# Nanobody edits at the surface of a MurNAc-LAA domain

A loop phenylalanine, set between an aspartate and a histidine, is the most distinctive residue of this site on a MurNAc-LAA domain-containing protein from Actinomycetes. The binder is a nanobody (VHH). All structures and outcomes below come from computation, and none has been checked by experiment.

Target sequence: MPMTNSPFTRRRALLAAAAGAGVAVAPWAASPALAATPRVYIDPGHGGTDSGATGNGLQEKTVTLNIALQVRNMLASYPVLVRMSRTTDITRSLTYRSDDANAWGATIFIAIHINAGGGTGFESFRYPGVGATTQRLHSLMHSNVIAGMRTVSAVTDRGQKTADFHVLRETAMPAVLTENLFIDTVSNANLLKNASFLTATARGHTNGILRFLGL

Starting nanobody sequence: QVQLQESGGGLVQPGGSLRLSCAASGFTFSSYYMSWVRQAPEKGLEWVSTISKRAISTYYKDSVKGRFTVSRDNAKNTLYLQMNSLKPEDAAQYYCARTPDLEGSPHFLPIELRGQGTQVTVSS

Predicted complex (target, then binder):
């Protein structure tokens, strides 16, 4: 039976040639390369005793978990393994998040946050000075999340940036952190209360992950 | 024995300049984000500026952007704040602060430690 569910399985090329005048069958013995099943680590920011940013009746920890759980659920029908730093409202240290992803052998690491400080729109971050693989993950995540959001509402694109954030620095695999609107800006908070917007945001994250993995 | 000691405050006229320093000891200075915060009489603590571990990224409160410059010398374990074009509203006790590892975009105030402060007074 062909291997059809691996995201990194190369298609086998089977060359057949008729035996006869001028046509020869090359013995093509390339074994299919079986890629390891990708391991996607999703890190909903804050949790438990750490509410994260608050504003307009929202707590960041609640919104990040909502988005992250939806991403996990959307990925469940794909040939990937998903692990999360938390699946409930519990406290996780920054060191736990990076160590857990590293010990699990994550293929990629996606942190989900909500911004504060009175701005508007979407931005995302990678660690400074990372290589092309992380830059590709960042570009795909950024473009797909903002595209997802924009299926529901206009959203300002604040750009792809770099920052010295713990989980970006201390993880051993390509890592991206998304800042999904501003909890303390009323227009943004209204979108963060909107279930269709949160689902669209989660779909954007899922699409970025799938695009990076070639699924 | 973690210590932060601010210095360089004083009295200046509006439009004047001051350079604050903060000497750090008892911890690996280069491993931390550092911030300046201030407190005017009868007001709460106000975030002013933050600088990343290797000084690549700096962040400023809007009202000081373009007038204040945060910097650090990791070899000397020292944080600096150059304050130019000072206004009466900048008068405050200024503190340097050690900030824990950033989890996401800074939106001020995760202060692990601060010093005693140094007073900046702006008057004619």
């Amino acid at each position: 039976m062909p291997m059809t569910n691996s995201p990194f399985t190369r298609r086998r090329a089977l060359l057949a040639a008729a035996a006869g005048a001028g046509v020869a069958v090359a013995p093509w013995a390339a074994s299919p390369a079986l890629a390891a099943t990708p391991r996607v680590y999703i890190d909903p920011g804050h949790g438990g005793t750490d509410s994260g940013a608050t504003g307009n009746g929202l707590q960041e920890k609640t919104v990040t978990l909502n988005i992250a759980l939806q991403v996990r659920n959307m990925l469940a029908s794909y040939p990937v393994l998903v692990r999360m730093s938390r699946t409930t409202d519990i406290t996780r240290s920054l060191t736990y998040r990076s160590d857990d992803a590293n010990a699990w052998g994550a293929t990629i690491f996606i942190a989900i946050h909500i911004n504060a400080g009175g701005g508007t729109g979407f931005e995302s971050f990678r660690y400074p000075g990372v290589g092309a693989t992380t830059q590709r993950l960042h570009s795909l995540m950024h473009s797909n999340v903002i595209a997802g959001m924009r299926t529901v509402s206009a959203v300002t694109d604040r750009g792809q940036k770099t920052a010295d954030f713990h989980v970006l620095r201390e993880t051993a695999m390509p890592a991206v952190l998304t800042e999904n609107l501003f909890i303390d800006t009323v227009s943004n908070a209204n979108l963060l209360k909107n279930a269709s917007f949160l689902t669209a945001t989660a779909r954007g994250h899922t699409n970025g992950i799938l695009r990076f993995l070639g699924l | 024995q973690v210590q932060l000691q601010e210095s360089g405050g004083g009295l200046v006229q509006p439009g004047g300049s001051l350079r604050l320093s903060c000497a750090a000891s008892g911890f690996t200075f280069s491993s931390y984000y550092m911030s300046w915060v201030r407190q005017a009489p009868e007001k709460g603590l106000e975030w002013v500026s933050t600088i990343s571990k290797r000084a690549i990224s700096t962040y400023y409160k809007d009202s000081v952007k373009g007038r204040f410059t945060v910097s650090r010398d990791n070899a000397k374990n020292t944080l600096y704040l150059q304050m130019n074009s000072l206004k009466p509203e900048d008068a405050a006790q200024y503190y340097c602060a050690r900030t824990p590892d950033l989890e996401g975009s800074p939106h001020f105030l995760p202060i692990e430690l601060r010093g005693q402060g140094t007073q900046v007074t702006v008057s004619s």

Numbering is sequential along each chain and follows no antibody scheme. Each variant is built from, and compared with, the parent sequence, meaning the best design at that point.

## 1. Y33F/H107Y/F108H

With Y33F in CDR1 and H107Y/F108H in CDR3, predicted affinity increases greatly. The starting nanobody has no reliable placement on the target, whereas this variant rests F33 against target D164, Y107 against target A116 and G117, and H108 against target G52 and A53. These small glycines and alanines plausibly let rings lie close to the target backbone, although no single edit can be given the credit. The variant becomes the parent sequence.

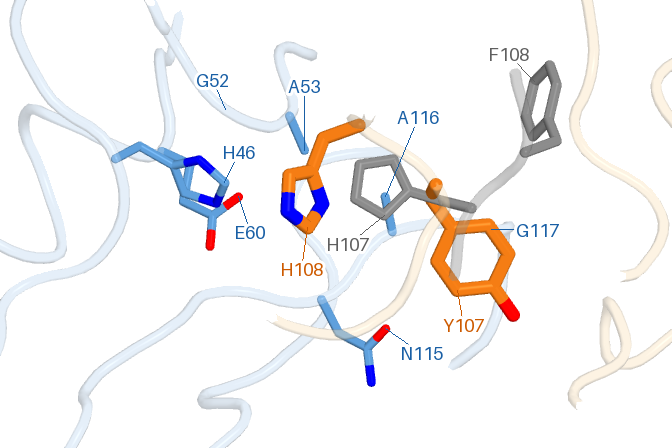
H107Y/F108H near target G52, A53, A116 and G117, with old side chains in gray, new ones in orange and target residues in blue. These views use one predicted model apiece and draw its polar contacts as dashes; some don't hold up in repeat predictions, and the text doesn't count them.

## 2. E103D/H108F

The modelled interaction gets weaker with the CDR3 edits E103D/H108F. In the parent sequence, E103 hydrogen-bonds to the backbone of target H46 and forms a salt bridge with target R97. The shorter D103 still contacts target L94 and H113, but loses both links and stays near the like charge of target D50, which suggests that reach matters here. Binder F108 also gives up the histidine's contact with target G52 and A53, so either edit could be responsible. Neither is kept.

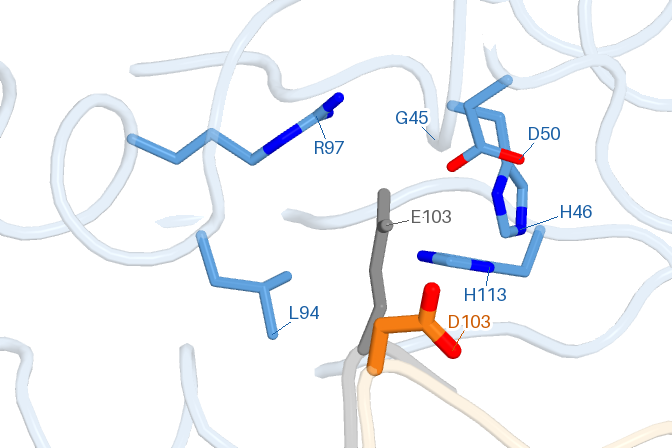
E103D with target H46, D50, L94, R97 and H113.

## 3. T99V/L109V

T99V/L109V, also in CDR3, is predicted to be advantageous. Neither position makes a lasting target contact before or after the change. Elsewhere, binder S105 gains hydrogen bonds to target N115 and the A116 backbone, and binder P106 settles against target F165. Binder Y59 leaves that phenylalanine, and binder D62 loses its salt bridge with target R158. The valines may act indirectly by adjusting the shape of CDR3. Both are carried forward.

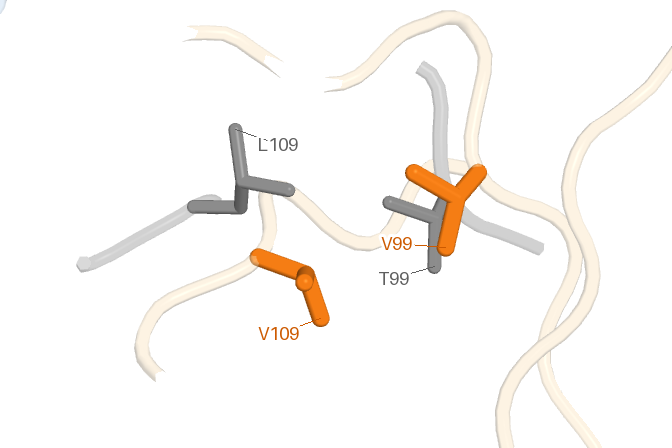
T99V/L109V, with no target residue near enough to be drawn.

## 4. S105Y/H108L

Predicted affinity decreases sharply with S105Y/H108L, and the model no longer places the nanobody with confidence. In the parent sequence, S105 hydrogen-bonds to target N115 and A116 and, through its own backbone, to target E179, while H108 only grazes target A116. A tyrosine probably cannot fit where the serine makes these bonds, though the leucine may also contribute. The parent sequence is unchanged.

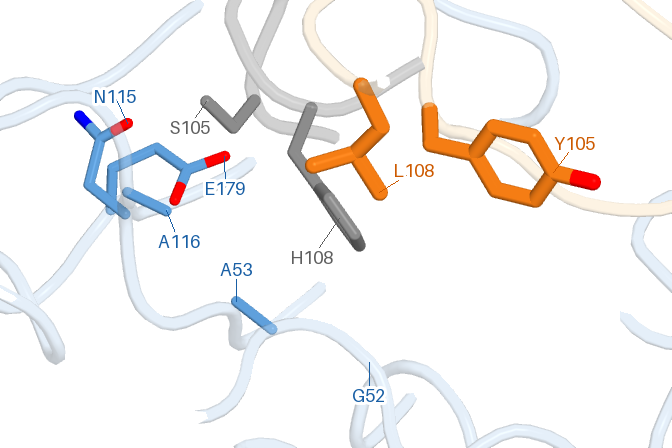
S105Y/H108L laid onto the parent pose, near target N115, A116 and E179.

## 5. Y59G/E103I/S105T

Y59G/E103I/S105T is predicted to be severely damaging, and no dependable binding arrangement emerges. Binder Y59, in CDR2, otherwise lies against target A163 and hydrogen-bonds to the target D164 backbone, and glycine has no side chain for either role. Isoleucine cannot reproduce the hydrogen bond from binder E103 to target H46, and threonine adds a methyl group where binder S105 meets target N115. These possible costs cannot be separated, and all three edits are dropped.

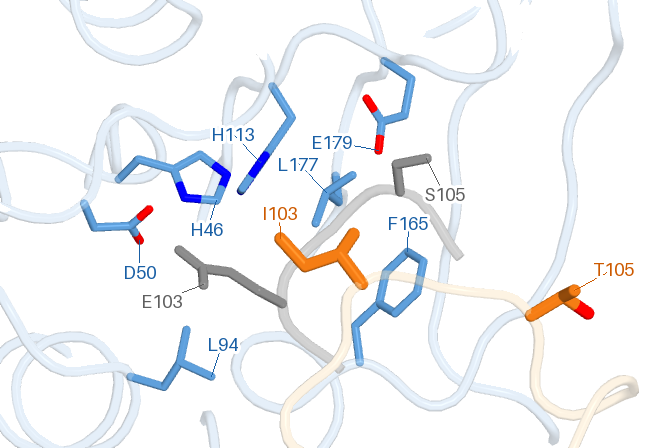
E103I/S105T with target H46, L94, H113, F165 and E179.

## 6. S52R/G104Y

Combining S52R in CDR2 with G104Y in CDR3 makes the modelled interaction much weaker. In the parent sequence, S52 lightly brushes target D164, and G104 sits just within reach of target H113, F165, L177 and E179. The variant has no reliable placement. Light contact need not mean spare room: a glycine surrounded in this way likely occupies a space too narrow for tyrosine, although the arginine's share is unknown. The edits are discarded.

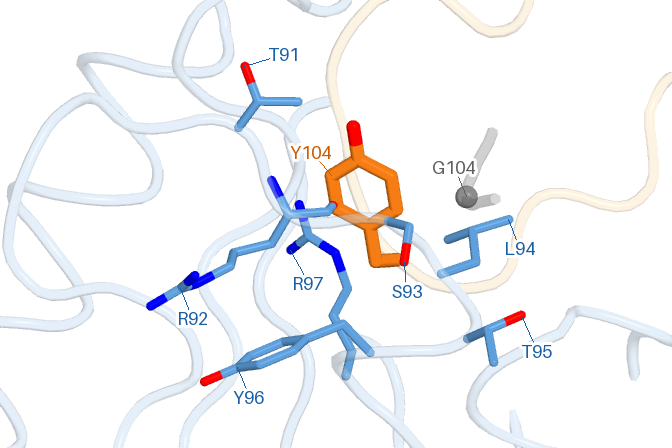
G104Y laid onto the parent pose, beside the target stretch from T91 to R97.

## 7. K53S/E103D/Y107H

K53S/E103D/Y107H brings a large decrease in predicted affinity and leaves the binding mode uncertain. Replacing binder K53 in CDR2 removes a positive charge near target R169, which in principle should ease repulsion. Any such relief appears to be outweighed by shortening binder E103, which contacts target H46 and L94, or by shrinking binder Y107, which leans on target N115 and F182. The parent sequence stands.

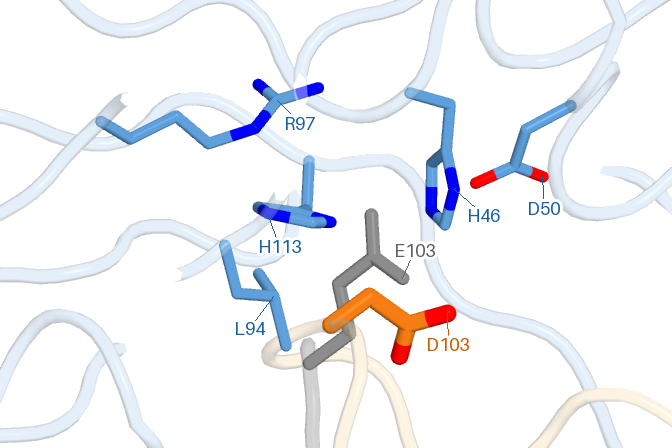
E103D among target H46, D50, L94, R97 and H113.

## 8. D101L/H108V

The CDR3 pair D101L/H108V is predicted to be highly damaging. Binder D101 hydrogen-bonds to target H166 and forms a salt bridge with target R169. Leucine has a similar branched shape but can make neither bond, and the variant cannot be positioned confidently. Since binder H108 has only marginal contact with target A116, losing the carboxylate is the likelier cause, though it is not tested alone. Neither edit is retained.

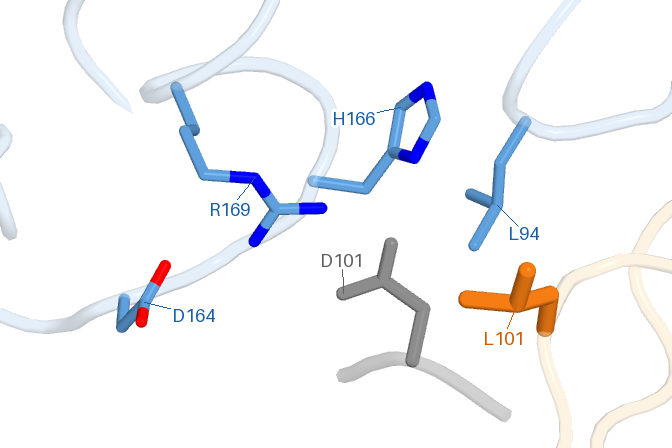
D101L laid onto the parent pose, near target D164, H166 and R169.

## 9. F33Y/Y107H

With F33Y/Y107H, which restores two starting residues, the modelled interaction gets far weaker. Binder Y33 stays against target D164 and adds hydrogen bonds to its side chain and backbone. Binder H107 keeps contact with target N115 but trades target F182 for A116. Elsewhere, binder D62 gains contacts along target G117 to G119, while binder Y59 loses its hold on target A163 and D164, and binder E103 its hydrogen bond to target H46. The new bonds apparently fail to offset these losses, and the variant is set aside.

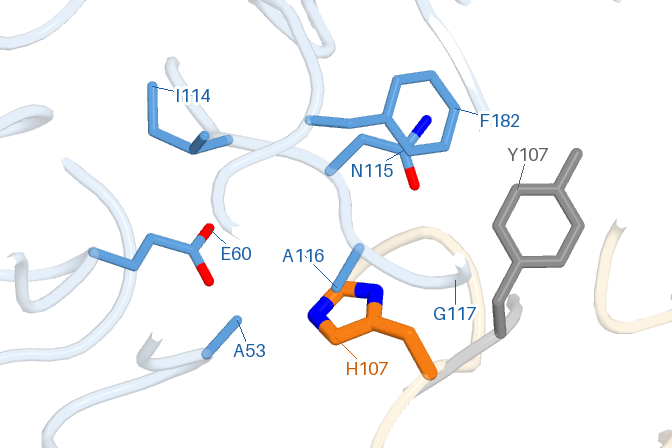
Y107H with target N115, A116 and F182.

## 10. F33N/K53Q/Y59V

Predicted affinity decreases steeply for F33N/K53Q/Y59V. None of the new side chains holds a stable target contact, so the packing on target A163 and D164 disappears along with the like-charge pairing at target R169. The nanobody shifts: its R54 gains a hydrogen bond to target Y127, while its S105, P106 and Y107 lose contacts with target A116, F165 and N115, respectively. Large side chains at binder positions 33 and 59 may therefore help seat CDR3. The edits are not kept.

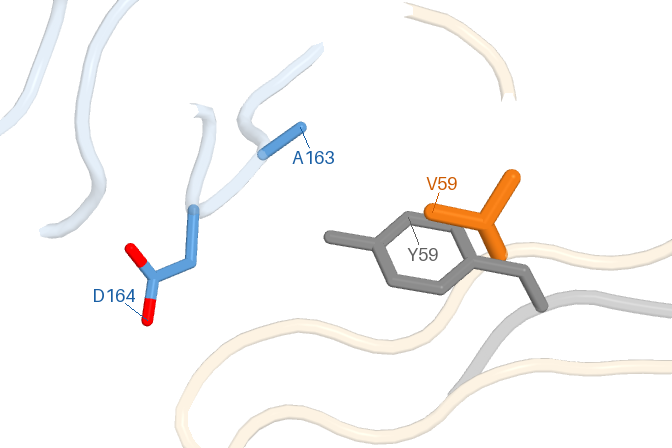
Y59V beside target A163 and D164.

## 11. Y59E/D101S

Y59E/D101S is predicted to be very damaging, with no trustworthy model of the complex. Glutamate replaces the binder ring that rests on target A163 and would bring a negative charge toward target D164. Serine at binder position 101 cannot maintain the salt bridge with target R169, a loss shared with variant 8. Either change could explain the result, and the parent sequence remains as it is.

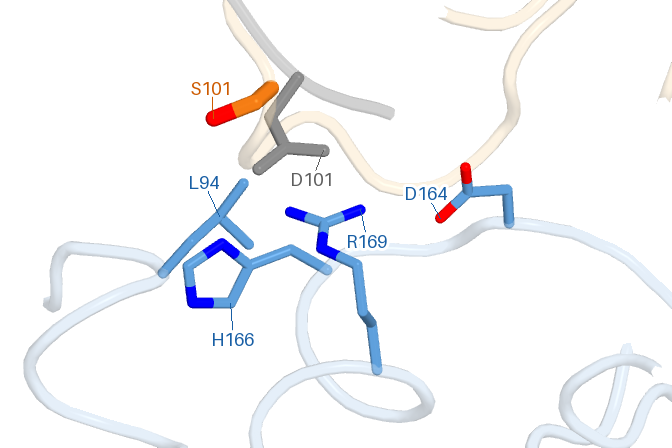
D101S laid onto the parent pose, near target H166 and R169.

## 12. F33E/E103D

F33E/E103D makes the modelled interaction much weaker, and the nanobody finds no well-defined position. Glutamate at binder position 33 would put an acid where phenylalanine lies against the acidic target D164. Aspartate at binder position 103 again shortens the side chain that reaches target H46. Repulsion and lost reach are both plausible causes, and neither edit goes forward.

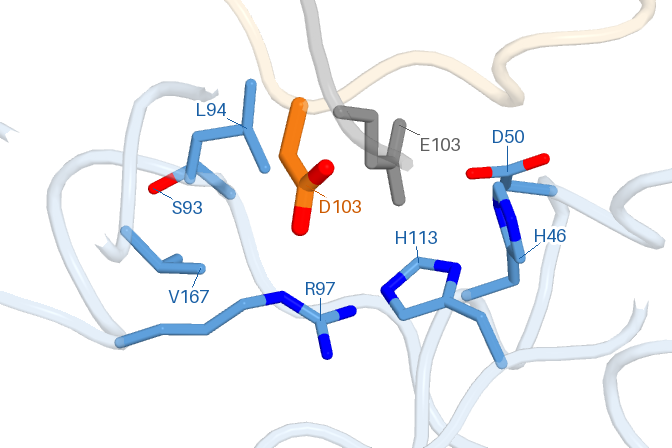
E103D laid onto the parent pose, with target H46, D50, L94 and R97.

## 13. S31D/Y59M

With S31D in CDR1 and Y59M in CDR2, predicted affinity increases greatly. Binder position 31 makes no persistent target contact as either residue. Binder M59 exchanges the tyrosine's contacts for packing against target F125 and F165, an aromatic pair that should suit a flexible, nonpolar side chain. Binder S57 takes over the contact with target A163 and the hydrogen bond to the D164 backbone, and binder I56 meets target Y127.

CDR3 adjusts too, with S105, P106 and Y107 giving up contacts to target A116, F165 and N115, respectively. Methionine offers the more direct explanation, but a contribution from D31 cannot be excluded. This variant becomes the parent sequence.

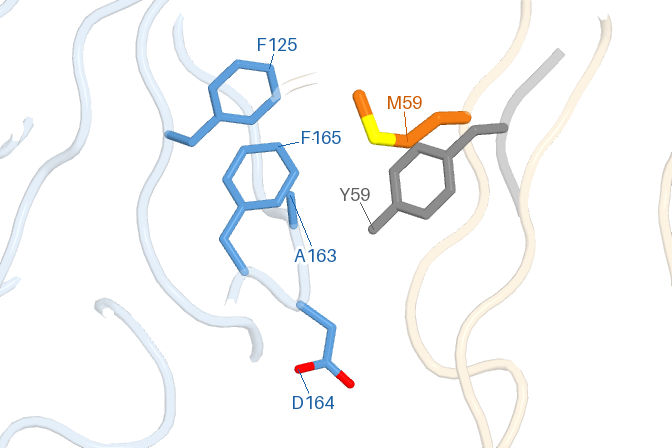
Y59M with target F125, A163, D164 and F165.

## 14. D101S/L102W/S105F

The CDR3 edits D101S/L102W/S105F are predicted to be severely damaging, and no reliable placement results. Binder position 101 again loses the charge that pairs with target R169. In the parent sequence, L102 lies against target F165 and shares a backbone hydrogen bond with target H166, while S105 hydrogen-bonds to target E179. Two bulky rings probably crowd this stretch, and phenylalanine also lacks the serine hydroxyl. All three edits are dropped.

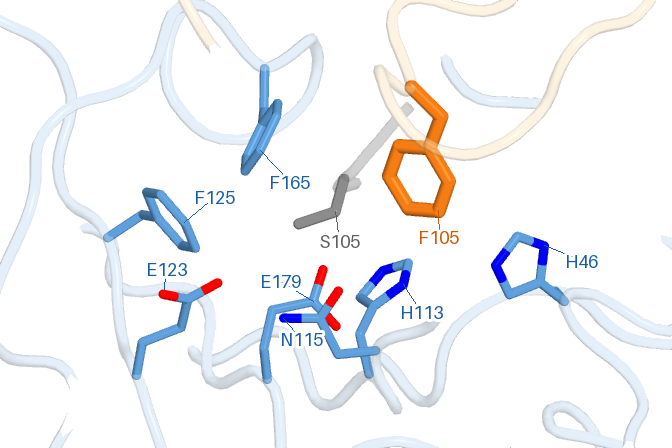
S105F laid onto the parent pose, among target H113, N115, F165 and E179.

## 15. F33Y/Y107L

A large decrease in predicted affinity follows F33Y/Y107L, and the binding mode becomes uncertain. In the current parent sequence, Y107 nestles against target G52, A53 and A116 and hydrogen-bonds to target E60 and the A53 backbone. Leucine offers neither the flat ring nor the hydroxyl, which may explain the loss. The hydroxyl added at binder position 33, beside target D164, could also play a part. The parent sequence is retained.

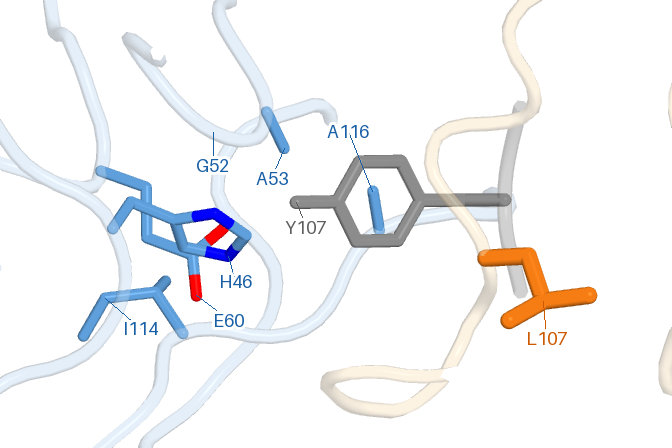
Y107L with target G52, A53, E60 and A116.

## 16. F33Y/E103D/Y107H

The modelled interaction gets far weaker with F33Y/E103D/Y107H. Binder Y33 gains hydrogen bonds to target D164 and R169, but binder H107 keeps only the contact with target A116. Binder D103 abandons target H46 and R97 for the backbone of target H166 and V167, close to the like charge of target D43. Binder I56 also leaves target Y127, and binder S105 loses a hydrogen bond to target E179. As in variant 9, extra bonds at position 33 do not seem to compensate for a disturbed CDR3, and the edits are not kept.

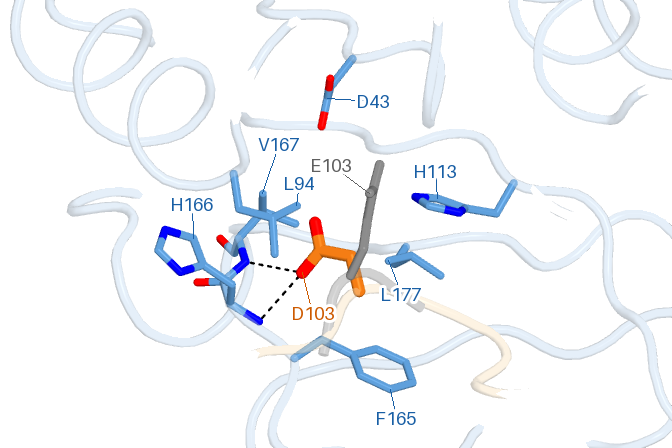
E103D with target D43, L94, H166 and V167.

## Final design

The best design overall is variant 13, which carries S31D/Y33F/Y59M/T99V/H107Y/F108H/L109V. Its interface is modelled with confidence, and its predicted affinity is far above that of the start.

Final nanobody sequence: QVQLQESGGGLVQPGGSLRLSCAASGFTFSDYFMSWVRQAPEKGLEWVSTISKRAISTMYKDSVKGRFTVSRDNAKNTLYLQMNSLKPEDAAQYYCARVPDLEGSPYHVPIELRGQGTQVTVSS

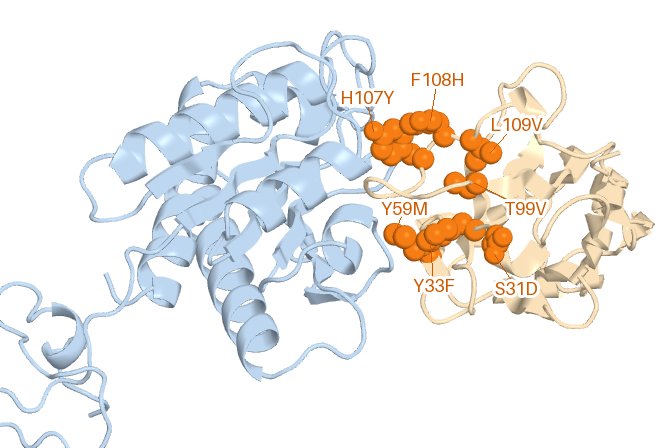
The whole final complex, with the target in pale blue, the binder in pale orange and side chains that differ from the start as orange spheres.

## What this target wants from a binder

Every variant combines edits, so preferences at single positions are inferences. The predictions favor a CDR3 with two well-placed acids: an aspartate at 101 for target H166 and R169, and a glutamate at 103 long enough to reach target H46 and R97. Around them, they favor a leucine at 102 against target F165, a small glycine at 104, and a serine at 105 bonding to target E179. A tyrosine at 107 both covers the target's glycine and alanine residues and bonds to target E60.

Outside CDR3, the favored binder sets F33 against target D164 and M59 against target F125 and F165, supported by its own I56 and S57 and by a framework salt bridge from its D62 to target R158. Valines at binder positions 99 and 109 appear helpful as a pair without steady target contact.

The predictions disfavor variants that remove the charge at binder position 101, shorten or neutralize 103, put aromatic bulk at 102, 104 or 105, replace the tyrosine at 107, or bring acids toward target D164 from 33 or 59. Added hydrogen bonds are not expected to pay off when they come at the expense of the established CDR3 contacts.